# Designing a minibinder for a Zoogloea helix-turn-helix regulator

How can a small protein grip a surface where nonpolar side chains lie among charges and exposed backbone? Burying the nonpolar parts is favorable, but polar groups that lose their water need new partners. Our target, a helix-turn-helix transcriptional regulator from Zoogloea, poses this problem. All structures here are models, and every statement about binding is a prediction drawn from them, not a measurement.

Target sequence: MWEDRIVCRLRNSSYRRRNGLDAAAAFGKVLRRLRRQRGLTQEQLGLESDLRRTYVSVLELGRQQPSLTTILKLAAALGEPPGALVDLAADELRRGHHKPRQS

Starting binder, a 92-residue miniprotein: MSSWFEFMKEQTIRKLKRLIKSPDRDIAARFLFFTRRRFRVALEYDGKPGSEDVKKKIKEIEKYAEELKKTKDKKKMKKILRKVLKIVKSLS

Folding the sequences together gives this model.
């Protein structure tokens, strides 16, 4: 019983780490890409979205999931529709689950 | 109000009030310069891309952005930003 729980926990942990494009990481990639496309620094995006630069950095690194309000403020600052960041993050997440075949 | 235009308007008003309290020429000018992009995207999302009144008001805000770049006087910056705030509040 306890070995089953340990093995399950290890498999889940190892699987997430190896395949680990989670929602926070996907959102962070999208956020960095859009910010760079607009020619904005993290500080400039933070100022325009009413967020601290360090929080923008944390989000881009995928270390925290943003609140809904934060997502909306970032979309507004980037001049995007409200769901754009979420849609693109979902696309990133799906690509991570749907790994290309090697051969 | 639940439209993306109204949300963008609310965020713009909040930022303008903060800039009026602590004006910085480069930050304020950049913020005003991007106003066209923010509201254009919001109008398109809401399905209202043809409002000529909103387009005219956005052009007026851009003129103030250019005027703001030319001044060093914080009193003048605040005066410009208060005019912009009135324009943004009138957007519909």
């Amino acid at each position: 019983m306890w070995e089953d729980r340990i093995v399950c926990r290890l498999r889940n942990s190892s699987y997430r780490r190896r395949n680990g494009l989670d929602a926070a990481a996907a959102f962070g990639k999208v956020l960095r890409r859009l910010r760079r496309q607009r020619g904005l620094t993290q500080e400039q995006l933070g100022l325009e979205s009413d967020l601290r630069r360090t929080y923008v950095s944390v989000l881009e690194l995928g270390r925290q999931q943003p609140s809904l309000t934060t997502i909306l403020k970032l979309a507004a600052a980037l001049g995007e529709p409200p769901g754009a960041l979420v849609d693109l993050a979902a696309d990133e997440l799906r690509r991570g689950h749907h790994k290309p075949r090697q051969s | 109000m639940s439209s993306w235009f109204e949300f963008m308007k609310e965020q713009t008003i909040r930022k303008l009030k903060r800039l009026i309290k602590s004006p910085d020429r480069d930050i304020a000018a950049r913020f005003l310069f991007f106003t066209r992009r923010r509201f254009r995207v919001a109008l398109e999302y809401d399905g209202k891309p043809g409002s000529e009144d909103v387009k005219k008001k956005i052009k007026e805000i851009e003129k103030y952005a250019e005027e703001l770049k030319k001044t060093k006087d914080k009193k003048k910056m605040k005066k410009i930003l208060r005019k912009v705030l009135k324009i943004v509040k009138s957007l519909s």

The binder meets the target with its first two helices. Mutations always refer to the binder. Each candidate is made from, and compared with, the current lead, which is initially the starting design.

## 1. Arg38Trp

Binder Arg38, in helix 2, only grazes target Glu48 and Ala76. With tryptophan, predicted binding is weaker. No reliable pose emerges, but losing a positive charge near a glutamate may be the cost.

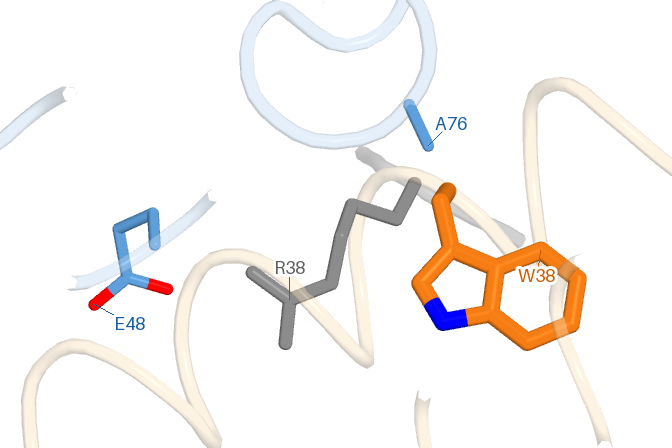
Arg38Trp near target Glu48 and Ala76, with the old side chain gray, the new one orange and target residues blue. Dashes in these pictures mark polar contacts in a single prediction; the description keeps to bonds found in a majority of the models.

## 2. Phe7Gln + Arg30Lys

Phe7, in helix 1, rests against target Leu72, and Arg30, in helix 2, against target Gln44. The pair is predicted to bind much more weakly. The model cannot place the binder confidently. Polar glutamine seems a poor partner for leucine, though this candidate cannot separate the mutations.

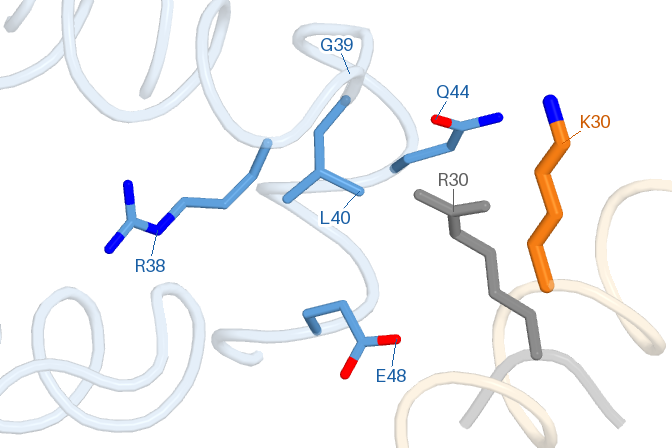
Arg30Lys with target Arg38, Gly39, Leu40, Gln44 and Glu48.

## 3. Tyr45Met

Tyr45, in helix 2, lies against Pro81 and Pro82 in a target loop. The modelled interaction gets much weaker, and the pose becomes uncertain. Aromatic faces stack well on proline rings, which a flexible methionine probably cannot imitate.

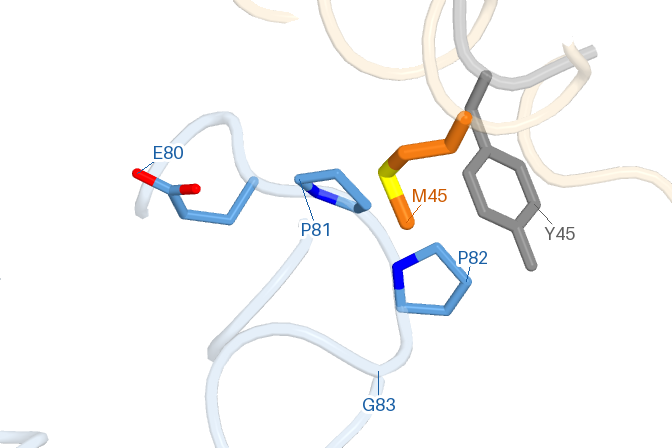
Tyr45Met, overlaid on the earlier pose, near target Pro81 and Pro82.

## 4. Val41Leu

Val41, a turn earlier in helix 2, sits against target Gly79, Glu80 and Pro81. Leucine is predicted to bind far worse. There is no dependable pose to inspect, but even a little extra length may crowd this loop.

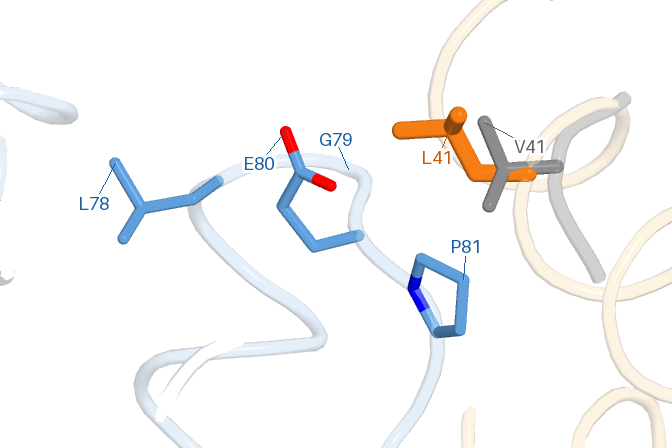
Val41Leu, overlaid on the earlier pose, beside target Gly79, Glu80 and Pro81.

## 5. Trp4Phe

Trp4, in helix 1, touches target Leu72, Ala75, Ala76, Pro81 and Pro82, and hydrogen-bonds to the backbone of Glu80. The predicted effect is strongly negative, with no trustworthy pose. Phenylalanine is smaller and lacks the indole NH, so both packing and the hydrogen bond plausibly suffer.

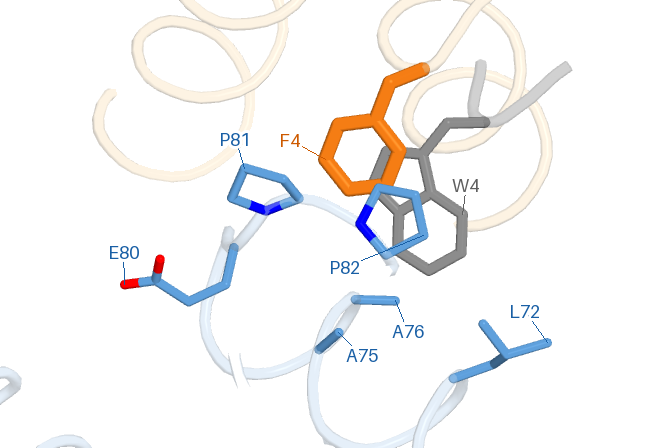
Trp4Phe among target Leu72, Ala75, Ala76, Glu80, Pro81 and Pro82.

## 6. Val41Arg

Here arginine replaces the valine lying along target Gly79 to Pro81. Predicted binding is weaker, and the binder's placement is unresolved. Arginine could in principle pair with target Glu80, but like leucine it may be too long for the space.

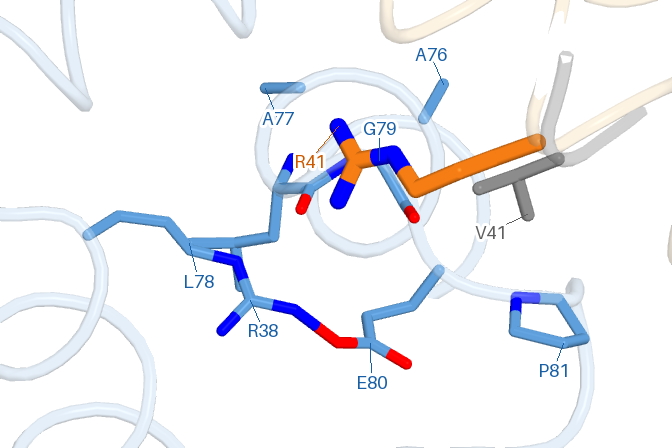
Val41Arg, overlaid on the earlier pose, near target Gly79, Glu80 and Pro81.

## 7. Trp4Val + Val41Tyr

Both original residues contact target Glu80 and Pro81, from different binder helices. This candidate is predicted to bind much worse and has no convincing pose. Shrinking position 4 and enlarging position 41 each echo an earlier loss, so either could be responsible.

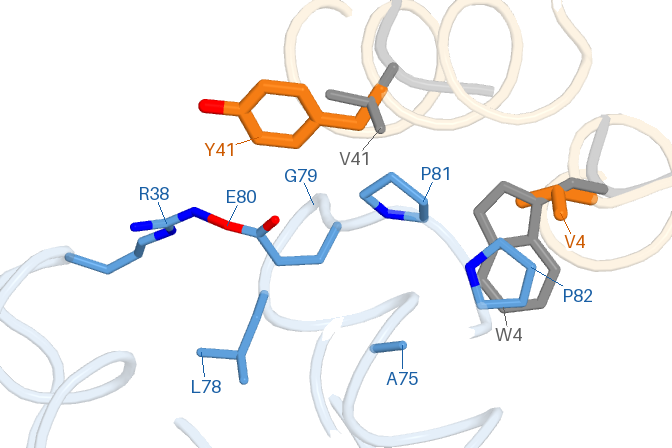
Trp4Val + Val41Tyr, overlaid on the earlier pose, around target Gly79 to Pro82.

## 8. Phe7Leu + Arg14Asp

In helix 1, Phe7 contacts target Leu72, while Arg14 forms a salt bridge with target Asp50. The modelled interaction gets far weaker. No pose is well supported. Aspartate would be expected to repel Asp50 and leucine offers less surface than phenylalanine, but their shares are unknown.

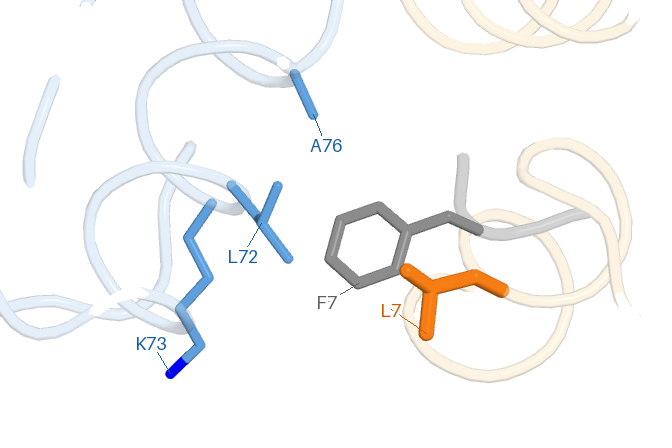
Phe7Leu near target Leu72, Lys73 and Ala76.

## 9. Arg38Leu

Leucine replaces the binder arginine that brushes target Glu48 and Ala76. The predicted effect is negative, and the pose is uncertain. As with tryptophan, a neutral, nonpolar side chain may be ill suited to the neighborhood of a carboxylate.

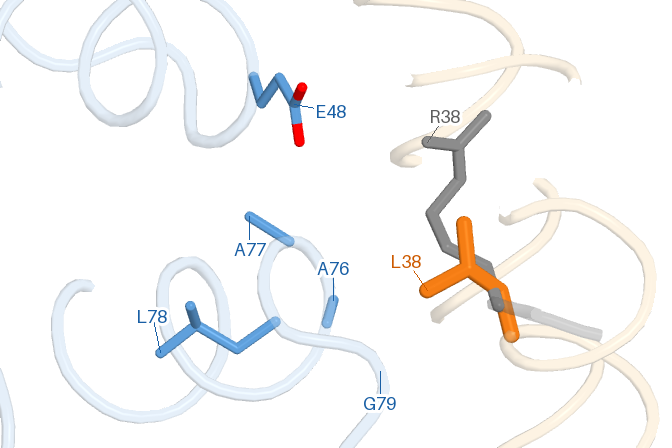
Arg38Leu near target Glu48 and Ala76 to Gly79.

## 10. Arg18Lys + Arg30Lys

Arg18, in helix 1, makes a salt bridge with target Asp50, and Arg30 leans on target Gln44. The pair is predicted to bind more tightly and becomes the current lead.

Lys18 keeps the salt bridge, while Lys30 hydrogen-bonds to the backbone of target Gly39 and contacts Leu40. Lysine's smaller charged tip may fit better, although neither mutation can be credited alone. Arg30Lys also appeared in candidate 2, which now casts suspicion on Phe7Gln.

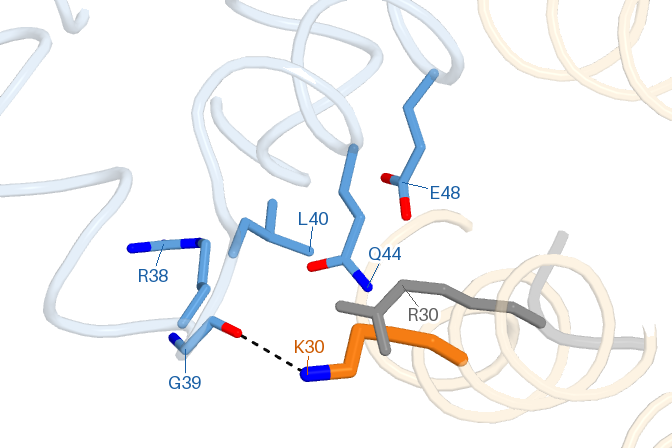
Arg30Lys beside target Arg38, Gly39, Leu40, Gln44 and Glu48.

## 11. Arg38Lys

In the current lead, binder Arg38 forms a salt bridge with target Glu48. With lysine, predicted binding is stronger, and the mutation is kept.

Lys38 preserves the bridge and adds packing against target Ala77 and Gly79. Taken with the tryptophan and leucine results, this suggests a preference for positive charge on a slender chain.

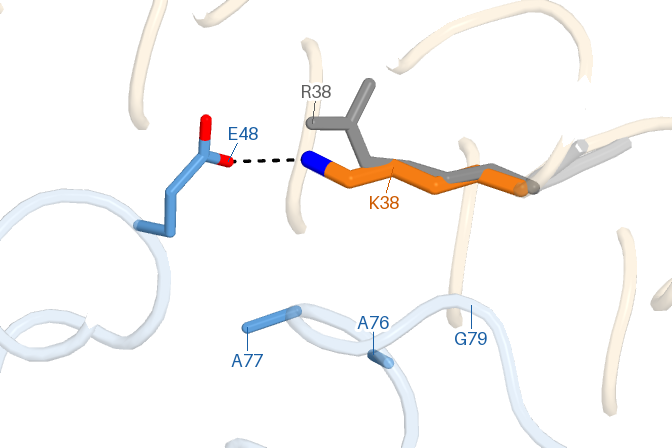
Arg38Lys with target Glu48, Ala76, Ala77 and Gly79.

## 12. Lys15Asn

Lys15, in helix 1, now touches target Leu47 and hydrogen-bonds to its backbone. The modelled interaction gets stronger, so asparagine is carried forward.

Asn15 contacts target Glu48 and hydrogen-bonds to its backbone. Binder Gln11 gains hydrogen bonds to the backbones of target Glu48 and Lys73, and Phe7 reaches that lysine too. The shorter side chain may let helix 1 settle more snugly.

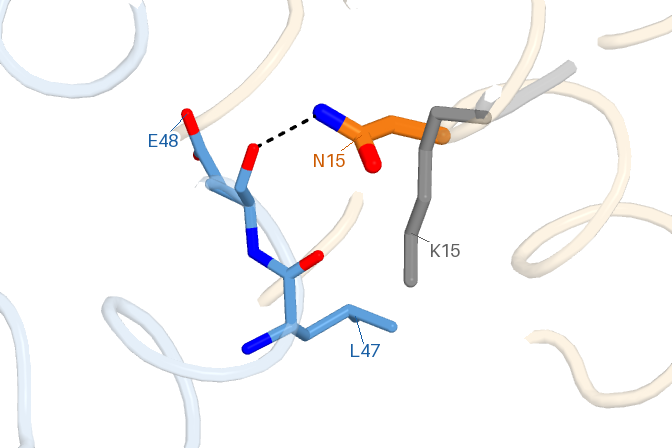
Lys15Asn beside target Leu47 and Glu48.

## 13. Tyr45Ile

Tyr45 still covers target Pro81 and Pro82. Isoleucine is predicted to bind far more weakly.

It touches both prolines, but binder Trp4 loses contact with Pro81. New links from Arg14 to target Asp50 and from Asn15 to the target Leu47 backbone do not compensate. As with methionine, the missing aromatic face is the likely cause.

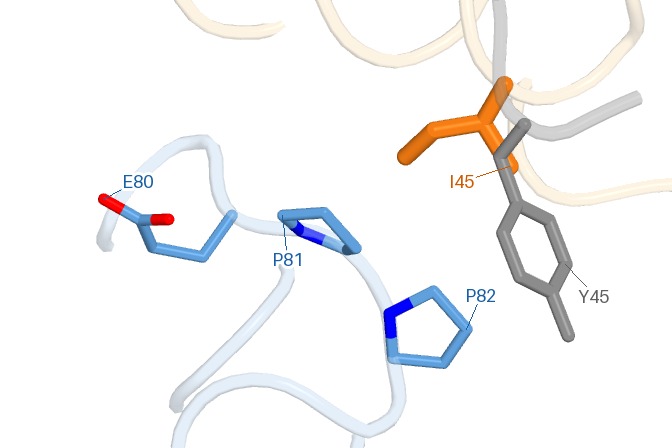
Tyr45Ile against target Glu80, Pro81 and Pro82.

## 14. Met8Phe

Met8, in helix 1, rests on target Ala76. With phenylalanine, predicted binding is much weaker.

Phe8 still touches Ala76, and binder Asn15 gains a hydrogen bond to the target Leu47 backbone, so the contacts do not explain the loss. Perhaps a rigid ring adapts less well than methionine.

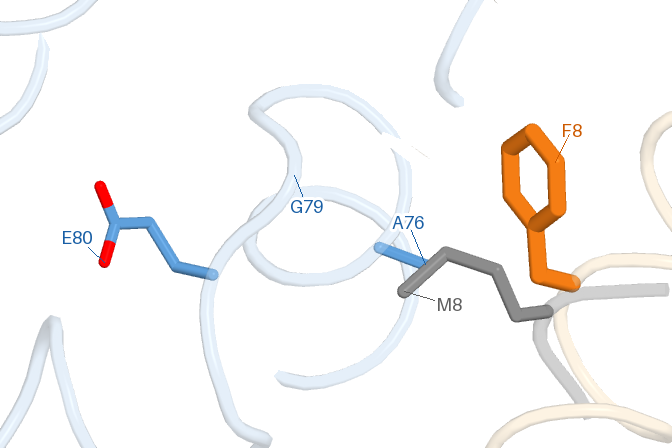
Met8Phe near target Ala76, Gly79 and Glu80.

## 15. Asn15Phe

Asn15 lies against target Glu48 and hydrogen-bonds to its backbone. The predicted effect is positive, and this candidate becomes the current lead.

Phe15 spreads over target Leu47 and Glu48. Binder Phe34 gains contact with target Leu78 and Gly79, and Arg14 bridges to Asp50. Meanwhile Gln11 gives up its backbone hydrogen bonds, and Lys18 leaves target Leu47. Broader packing seems to outweigh these losses. Since both asparagine and phenylalanine improve on lysine, fit probably matters more here than charge or small size.

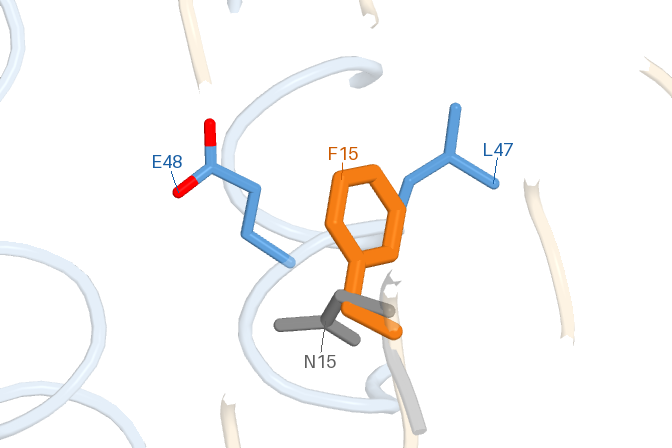
Asn15Phe against target Leu47 and Glu48.

## 16. Lys18Asp + Tyr45Leu

Lys18 pairs with target Asp50, and Tyr45 lies on the target's adjacent prolines. This combination is predicted to bind far worse.

Asp18 finds no lasting partner, and Leu45 reaches only Pro81. Binder Phe34 and Val41 lose target Gly79, and Val41 also loses Glu80, although Gln11 regains its hydrogen bond to the Glu48 backbone. Both the charge reversal and the missing ring could contribute.

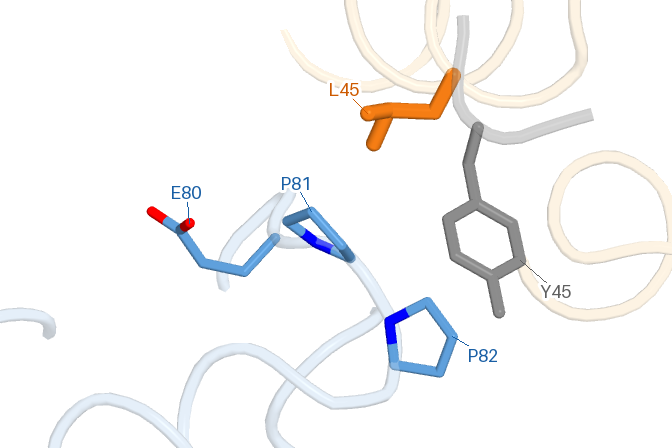
Tyr45Leu beside target Glu80, Pro81 and Pro82.

## What this target wants from a binder

The best design is candidate 15, carrying Lys15Phe + Arg18Lys + Arg30Lys + Arg38Lys relative to the start. It is predicted to bind far more tightly than the starting design, with a confidently modelled interface.

Final sequence: MSSWFEFMKEQTIRFLKKLIKSPDRDIAAKFLFFTRRKFRVALEYDGKPGSEDVKKKIKEIEKYAEELKKTKDKKKMKKILRKVLKIVKSLS

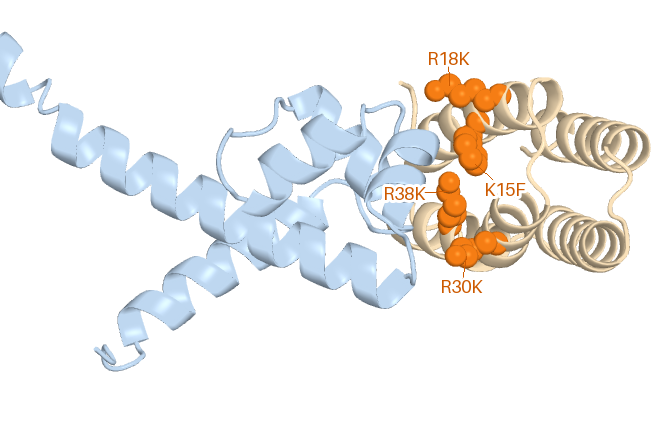
The final complex, with the target pale blue, the binder pale orange and side chains that differ from the start as orange spheres.

The predictions favor a closely fitted nonpolar core: binder Trp4 between the target's Leu72 helix and proline loop, hydrogen-bonded to its backbone, with aromatic Tyr45 on the prolines and compact Val41 alongside. Flexible Met8 suits target Ala76, and Phe15 suits target Leu47 and Glu48. Phe7 on target Leu72 appears worth keeping, though it was changed only in pairs.

Around this core, they favor positive residues: Arg14 and Lys18 facing target Asp50, and Lys30 reaching the target Gly39 backbone, all supported only by paired mutations. Lysine is also preferred at binder position 38, although its contacts do not stand out in the final model.

The predictions argue against shrinking Trp4, enlarging Val41, removing the ring of Tyr45, and putting phenylalanine at position 8 or nonpolar residues at position 38. Acidic side chains facing target Asp50 are probably best avoided too.